# Side-chain swaps in a minibinder for a DUF4911 protein

The starting design is a 73-residue minibinder lying across a strand and a helix of its target, a DUF4911 domain-containing protein from Desulfobulbaceae. All structures and changes in binding here come from computation, not experiment.

Target sequence: MKPNLNTLDQLFLRISEEKFHYLKSILEGYDNFGVLTSCPEKHGVVVLRFSPGLKKEILELLGSLSEVLKKH

Starting design: QNFIPIMPQPKGGKSPYEQYKPGQSVEEFAREWYKEVMKMYDEVGLLKKYSKKKKKEMFDAILEMSKEIKAQQ

A model of the two together, with the target as the first chain:
């Protein structure tokens, strides 16, 4: 039994609103990297859920994309 | 320069971008956030890869976003 799937890590990100689907597509292109959801009541805030074992890789990816994702 | 504001999940489950404490100054909020980010990078072994210049840029970005969040209250 592997209960770890119920305790995924979360990061909150402030990104450009038009880049949501771009980031989502990138994450879906990697095997099991994470799930991105938006907060419709808080413009530009998204929640990234991912396995704790991937936190380093997630942070590295976000760092590499930061200029593209950054709001103006 | 190129750091999107990233915050780990806060205890209590609310968006960290909107959770100033009563009476908390912008500088205090920014320092708390920065400390949590540095801790997160350190725990995964990435902090040692960042120069002092990069860490300062990360703080400056957090401070600027902290000001924007405060102004929206």
């Amino acid at each position: 039994m592997k209960p770890n799937l119920n305790t995924l890590d979360q990061l909150f990100l402030r990104i450009s609103e038009e880049k949501f689907h771009y980031l989502k597509s990138i994450l879906e292109g990697y095997d099991n990297f994470g799930v991105l959801t938006s907060c419709p009541e808080k413009h530009g805030v998204v929640v990234l859920r991912f396995s704790p074992g991937l936190k380093k890789e997630i942070l590295e990816l976000l760092g590499s994309l930061s200029e593209v994702l950054k709001k103006h | 320069q190129n750091f999107i504001p990233i915050m780990p999940q806060p205890k209590g489950g609310k968006s960290p971008y909107e959770q100033y404490k009563p009476g908390q100054s912008v500088e205090e909020f920014a320092r708390e956030w920065y400390k949590e980010v540095m801790k997160m990078y350190d725990e995964v072994g990435l902090l040692k890869k960042y120069s002092k210049k990069k860490k300062k840029e990360m703080f400056d970005a957090i401070l600027e976003m902290s000001k924007e969040i405060k102004a929206q209250q």

The binder's Pro5, Met7 and Gln9 form backbone hydrogen bonds with target Arg14, Phe12 and Gln10, while its Tyr17 rests on target Phe12 and Val45. Binder Met40, Tyr41, Val44 and Leu46 cover the target helix around Lys55, Lys56 and Leu59. Each round swaps binder residues in the template, the best design so far.

## Round 1: M65F

What does an aromatic ring do in the binder's second helix?

Result: Predicted binding is much stronger, and this design becomes the template. Met65 touched only target Arg14, whereas Phe65 reaches Val45 too. Binder Glu68 also gains contact with that arginine. The flat, rigid ring probably covers this patch more fully than flexible methionine.

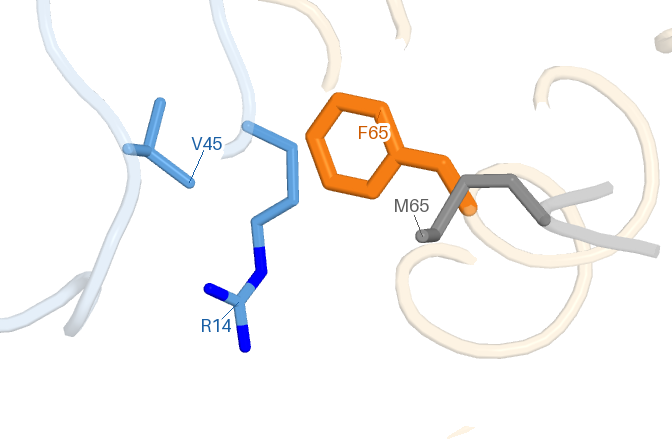
M65F beside target Arg14 and Val45, with the old side chain gray, the new one orange and target residues blue. Throughout, dashed lines are the polar contacts of just the one model drawn; the text follows the consensus of the predictions, so the two can differ.

## Round 2: I6L/V44E

How does the binder respond to leucine in its strand and an acid in its first helix?

Result: Computed binding goes down sharply, so the template stays. Ile6 lay against target Leu11 and Leu13; Leu6 meets Leu62 instead, and the pose shifts. Glu44 touches target Lys55 and Lys56, as valine did, without forming a salt bridge. Either swap could be responsible.

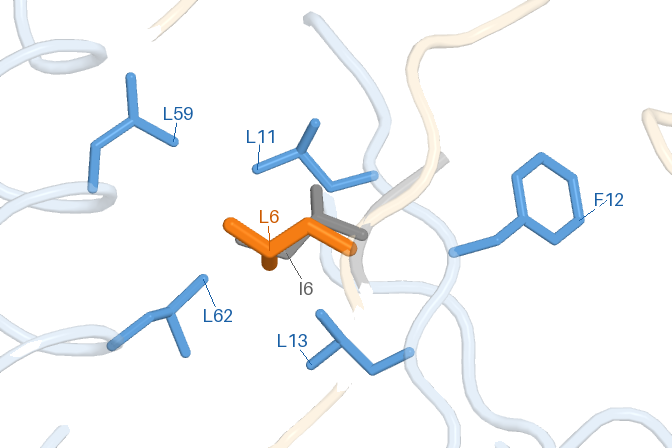
I6L among target Leu11, Phe12, Leu13, Leu59 and Leu62.

## Round 3: F65Y/E68V

What follows from adding a hydroxyl and removing a charge near target Arg14?

Result: The pair is predicted to diminish binding greatly and is dropped. Tyr65 keeps target Arg14 but loses Val45, and Val68 gives up glutamate's salt bridge to Arg14, hardly reaching it. Both losses are plausible causes.

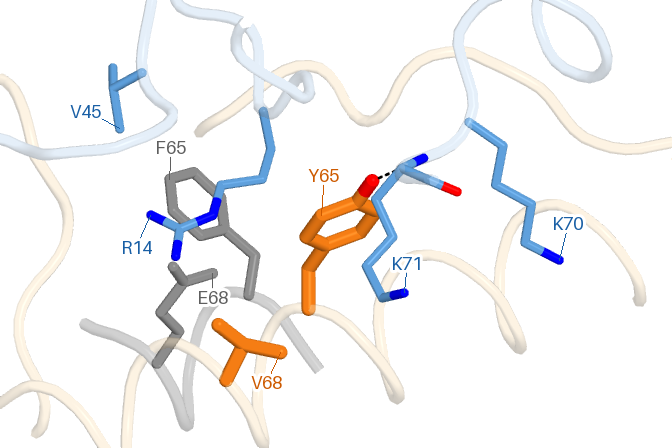
F65Y/E68V with target Arg14, Val45, Lys70 and Lys71.

## Round 4: L46I/E68N

How do isoleucine in a loop and a neutral amide in the second helix fare?

Result: Predicted binding is reduced, and neither swap is kept. Ile46 retains leucine's contacts with target Lys56, Leu59 and Glu60, but Asn68 loses the salt bridge to target Arg14. The pose shifts, and binder Ile4 leaves target Ser66, Leu69 and Lys70. The missing charge may contribute, though it is not tested alone.

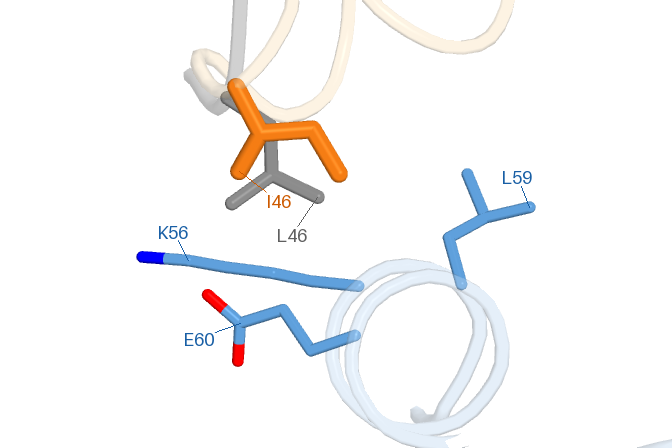
L46I against target Lys56, Leu59 and Glu60.

## Round 5: I62T

Does a smaller, polar residue at this second-helix position matter?

Result: The swap is predicted to be neutral, leaving the template as it is. Neither isoleucine nor threonine makes lasting contact with the target, which likely explains the tolerance.

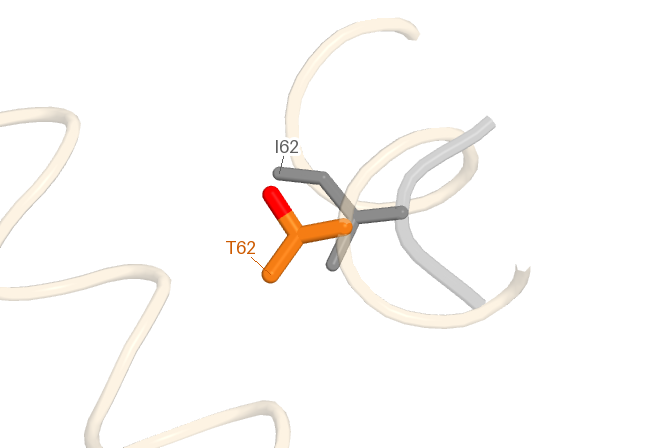
I62T, with no target residue close enough to show.

## Round 6: E36R/K54Q

What happens when one charge is reversed in the first helix and another removed from the second?

Result: Computed binding goes up, and both swaps enter the template. Neither position has a steady target contact before or after, so the contacts do not explain the gain.

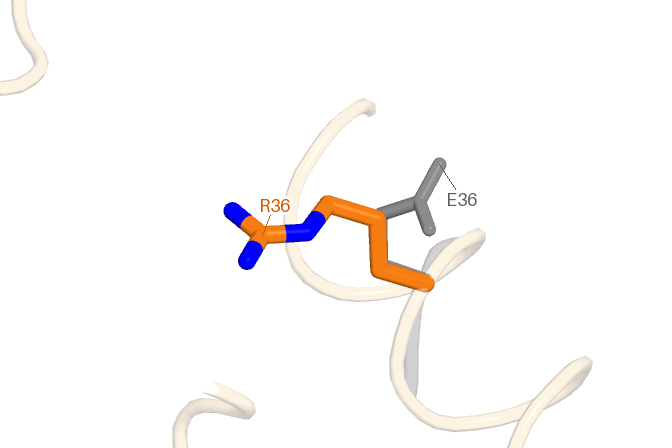
E36R, with no target residue nearby.

## Round 7: L46M/Q72N

What comes of a more flexible loop residue and a shorter amide near the C-terminus?

Result: Predicted binding is essentially unchanged, and the template stands. Met46 covers target Lys56, Leu59 and Glu60 just as leucine did. Asn72 only grazes target Lys42, losing glutamine's hydrogen bond, which suggests that bond matters little.

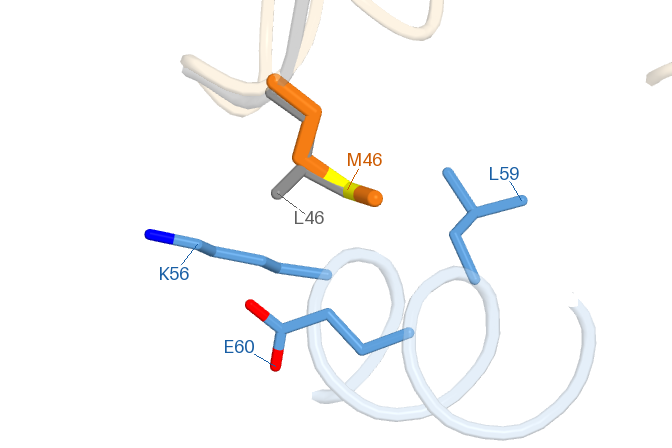
L46M beside target Lys56, Leu59 and Glu60.

## Round 8: I4L/Q72D

What is the effect of leucine near the N-terminus and an acid near the C-terminus?

Result: Computed binding holds about level, so the pair is not adopted. Leu4 keeps isoleucine's contacts with target Ser66, Leu69 and Lys70 and adds Ile15 and Leu62. Asp72 replaces the hydrogen bond to target Lys42 with a salt bridge. Extra contacts need not bring a predicted gain.

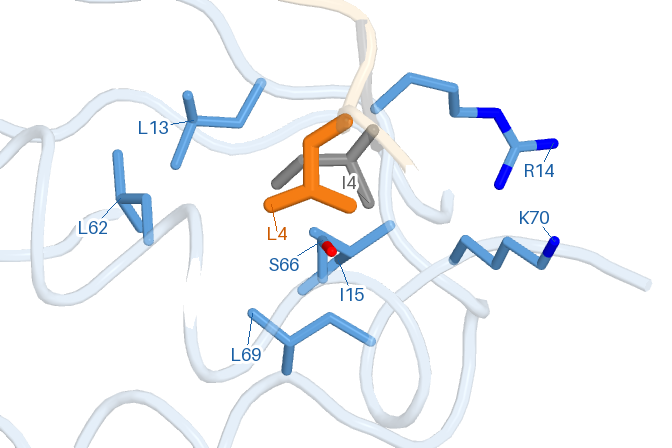
I4L surrounded by target Leu13, Arg14, Ile15, Leu62, Ser66, Leu69 and Lys70.

## Round 9: P5Y/V44D

How does the binder take a large ring just before its strand and a short acid in its first helix?

Result: The combination is predicted to be strongly deleterious and is discarded. Pro5 bonded to the backbone of target Arg14, and Val44 leaned on target Lys55 and Lys56. The variant cannot be placed reliably on the target, so its contacts offer no explanation.

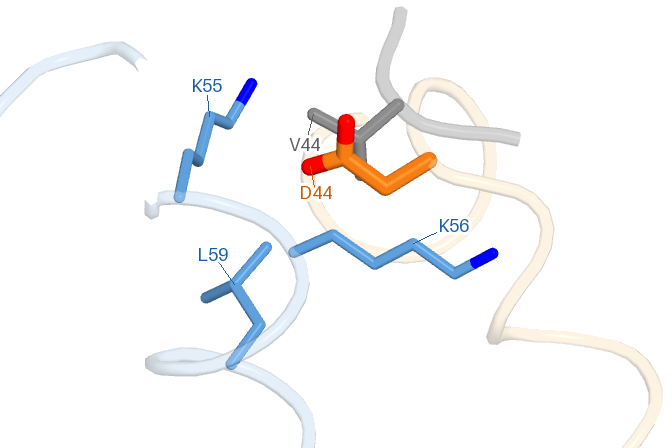
V44D with target Lys55, Lys56 and Leu59.

## Round 10: I4L/F65Y

What happens when these two earlier swaps meet?

Result: Predicted binding is far weaker, and the template is retained. Leu4 gains target Ile15 but loses Lys70. Tyr65 again loses target Val45, and binder Pro5 lets go of target Arg14. Since I4L was tolerated alongside Q72D, suspicion falls on tyrosine, whose hydroxyl may suit the nonpolar patch poorly.

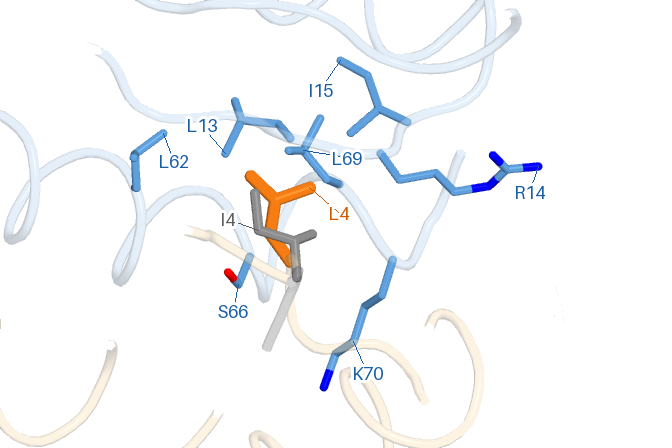
I4L near target Leu13, Arg14, Ile15, Leu62, Ser66, Leu69 and Lys70.

## Round 11: P5S

What does serine do in place of the proline before the strand?

Result: Predicted binding barely changes, and the template keeps proline. Ser5 loses the packing against target Arg14 but preserves the backbone hydrogen bond, which needs no particular side chain. The proline ring appears dispensable.

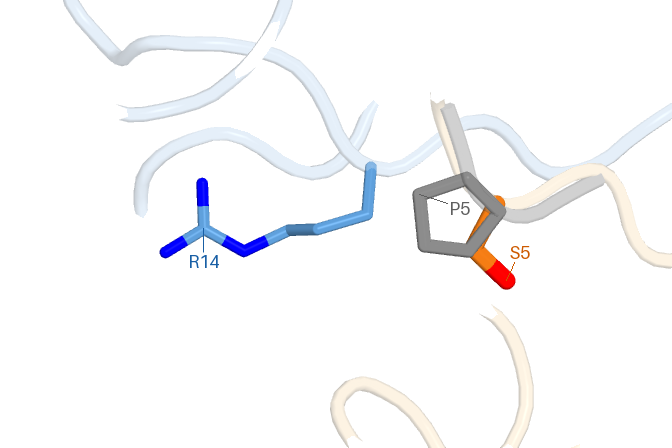
P5S next to target Arg14.

## Round 12: M38L/K67E

How do leucine in the first helix and a charge reversal in the second affect the design?

Result: Together they are predicted to boost binding and are carried forward. Neither position touches the target steadily, before or after. Elsewhere, binder Lys11 gains a salt bridge to target Asp9, binder Tyr17 and Phe65 pick up target Phe12, and binder Ile6 loses target Leu62. The effect is presumably indirect and cannot be assigned to either swap.

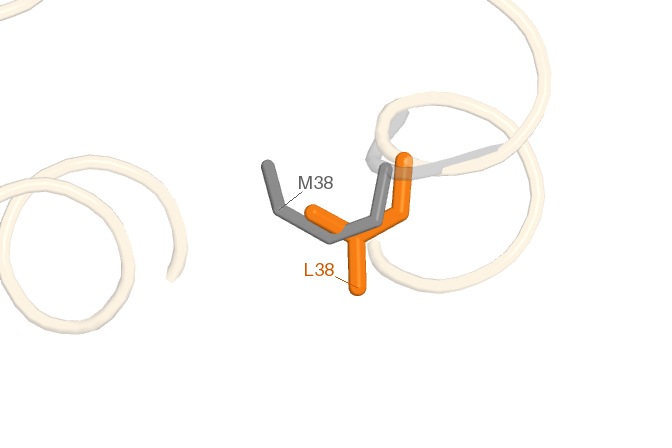
M38L, with no target residue within range.

## Round 13: F65K

What does a flexible, positive side chain do in place of the ring?

Result: Computed binding drops steeply, so phenylalanine stays. Phe65 touched target Phe12, Arg14 and Val45, while Lys65 keeps only Arg14, and the pose shifts. Lysine probably covers the nonpolar surface poorly, and it brings like charges together.

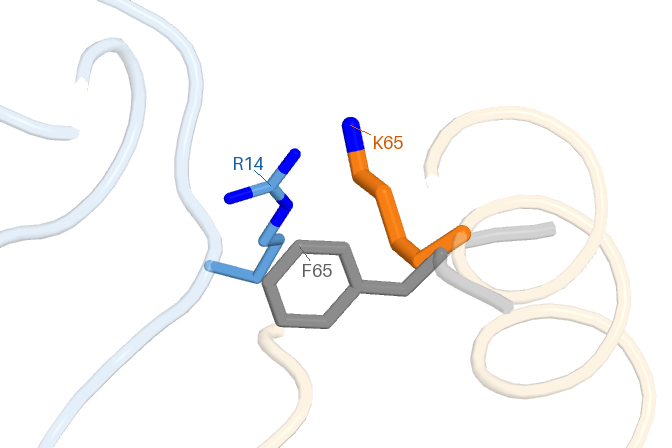
F65K near target Arg14, with the old binder laid onto the new pose.

## Round 14: Q72W

Does a bulky ring near the C-terminus make a difference?

Result: Predicted binding is about the same, and the swap is not kept. Gln72 only brushed target Lys42 in this template, whereas Trp72 lies against Glu41 and Lys42. Covering these charged residues seems to offer little.

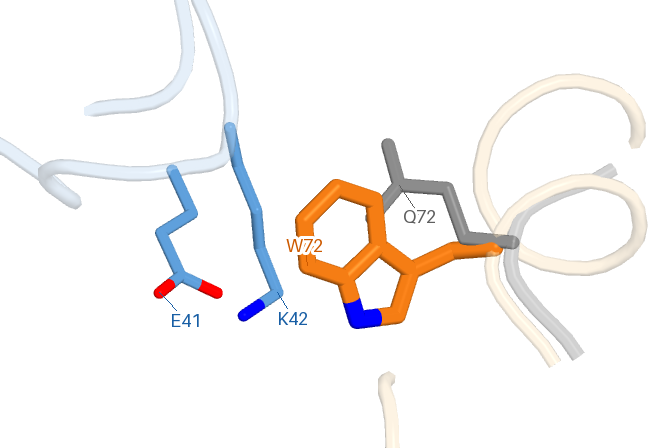
Q72W beside target Glu41 and Lys42.

## Round 15: Y41M/Q72K

What about methionine in the first helix with lysine near the C-terminus?

Result: The pair is predicted to be neutral, and the template remains. Met41 has only a glancing contact with target Leu59, where tyrosine rested. Lys72 skims target Glu41, Lys42 and His43, engaging little more than glutamine did. Neither original side chain looks essential.

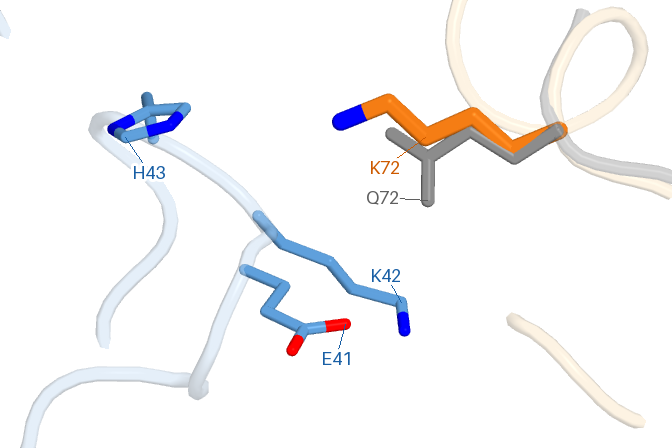
Q72K near target Glu41, Lys42 and His43.

## Round 16: M7I

How does a β-branched residue fare in the binder's strand?

Result: Predicted binding is weaker, so methionine is retained. Ile7 keeps the backbone hydrogen bond to target Phe12, but binder Tyr17 loses that ring and binder Lys11 loses its salt bridge to target Asp9. Branching near the backbone may disturb the neighboring loop.

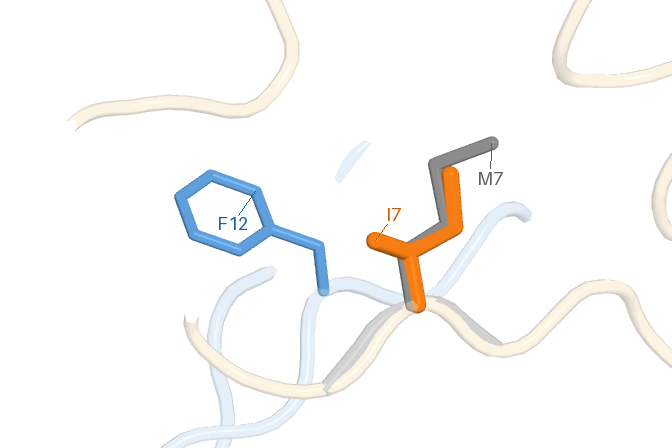
M7I alongside target Phe12.

## Round 17: Y17E/V44E

What do two glutamates do when placed near target lysines?

Result: Computed binding goes down a long way, and both are rejected. Glu17 forms a salt bridge with target Lys42 but gives up tyrosine's contacts with Phe12 and Val45. Glu44 adds target Leu59 to valine's Lys55 and Lys56, again without a salt bridge. Lost nonpolar packing may outweigh the new charge pair, though the swaps cannot be separated.

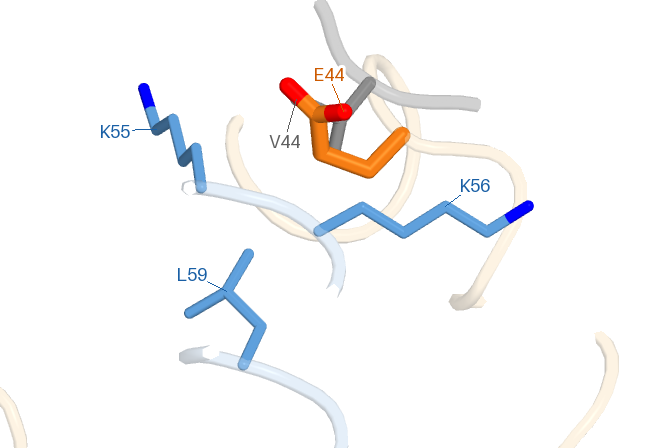
V44E against target Lys55, Lys56 and Leu59.

## The final design

The best design, from round 12, carries E36R/M38L/K54Q/M65F/K67E. Its modelled interface is confident, and its predicted binding is much stronger than the starting design's.

Final sequence: QNFIPIMPQPKGGKSPYEQYKPGQSVEEFAREWYKRVLKMYDEVGLLKKYSKKQKKEMFDAILEFSEEIKAQQ

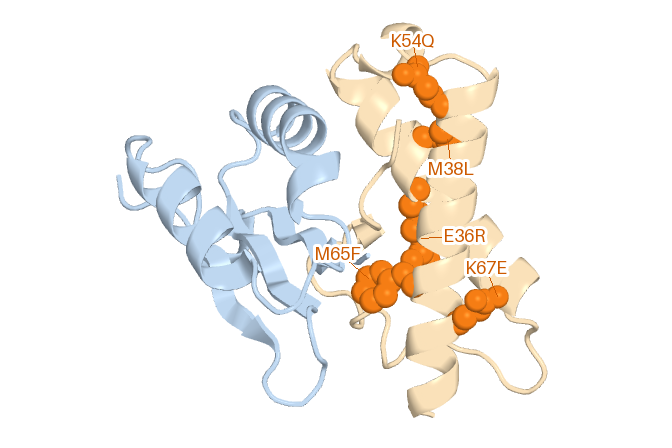
The final complex, with the target pale blue, the binder pale orange and side chains that differ from the start as orange spheres.

## What this target wants

The predictions favor phenylalanine at binder position 65, covering target Phe12, Arg14 and Val45. Methionine and lysine do less well there, and tyrosine probably does too. Paired swaps also point toward keeping Tyr17 on the same patch and Glu68 opposite target Arg14.

Along the target's strand, the favored designs keep backbone hydrogen bonds from binder positions 5, 7 and 9, with Ile6 on target Leu11 and Leu13, and methionine rather than isoleucine at 7. Against the target's helices they place nonpolar side chains at binder positions 4, 40, 44 and 46, with binder Lys49 pairing with target Glu60.

Acids at binder position 44 are best avoided despite the nearby lysines: every variant carrying one has much weaker predicted binding, although each also carries a second swap. Binder positions 62 and 72 appear tolerant, while the pairs E36R/K54Q and M38L/K67E are favored without any steady target contact of their own.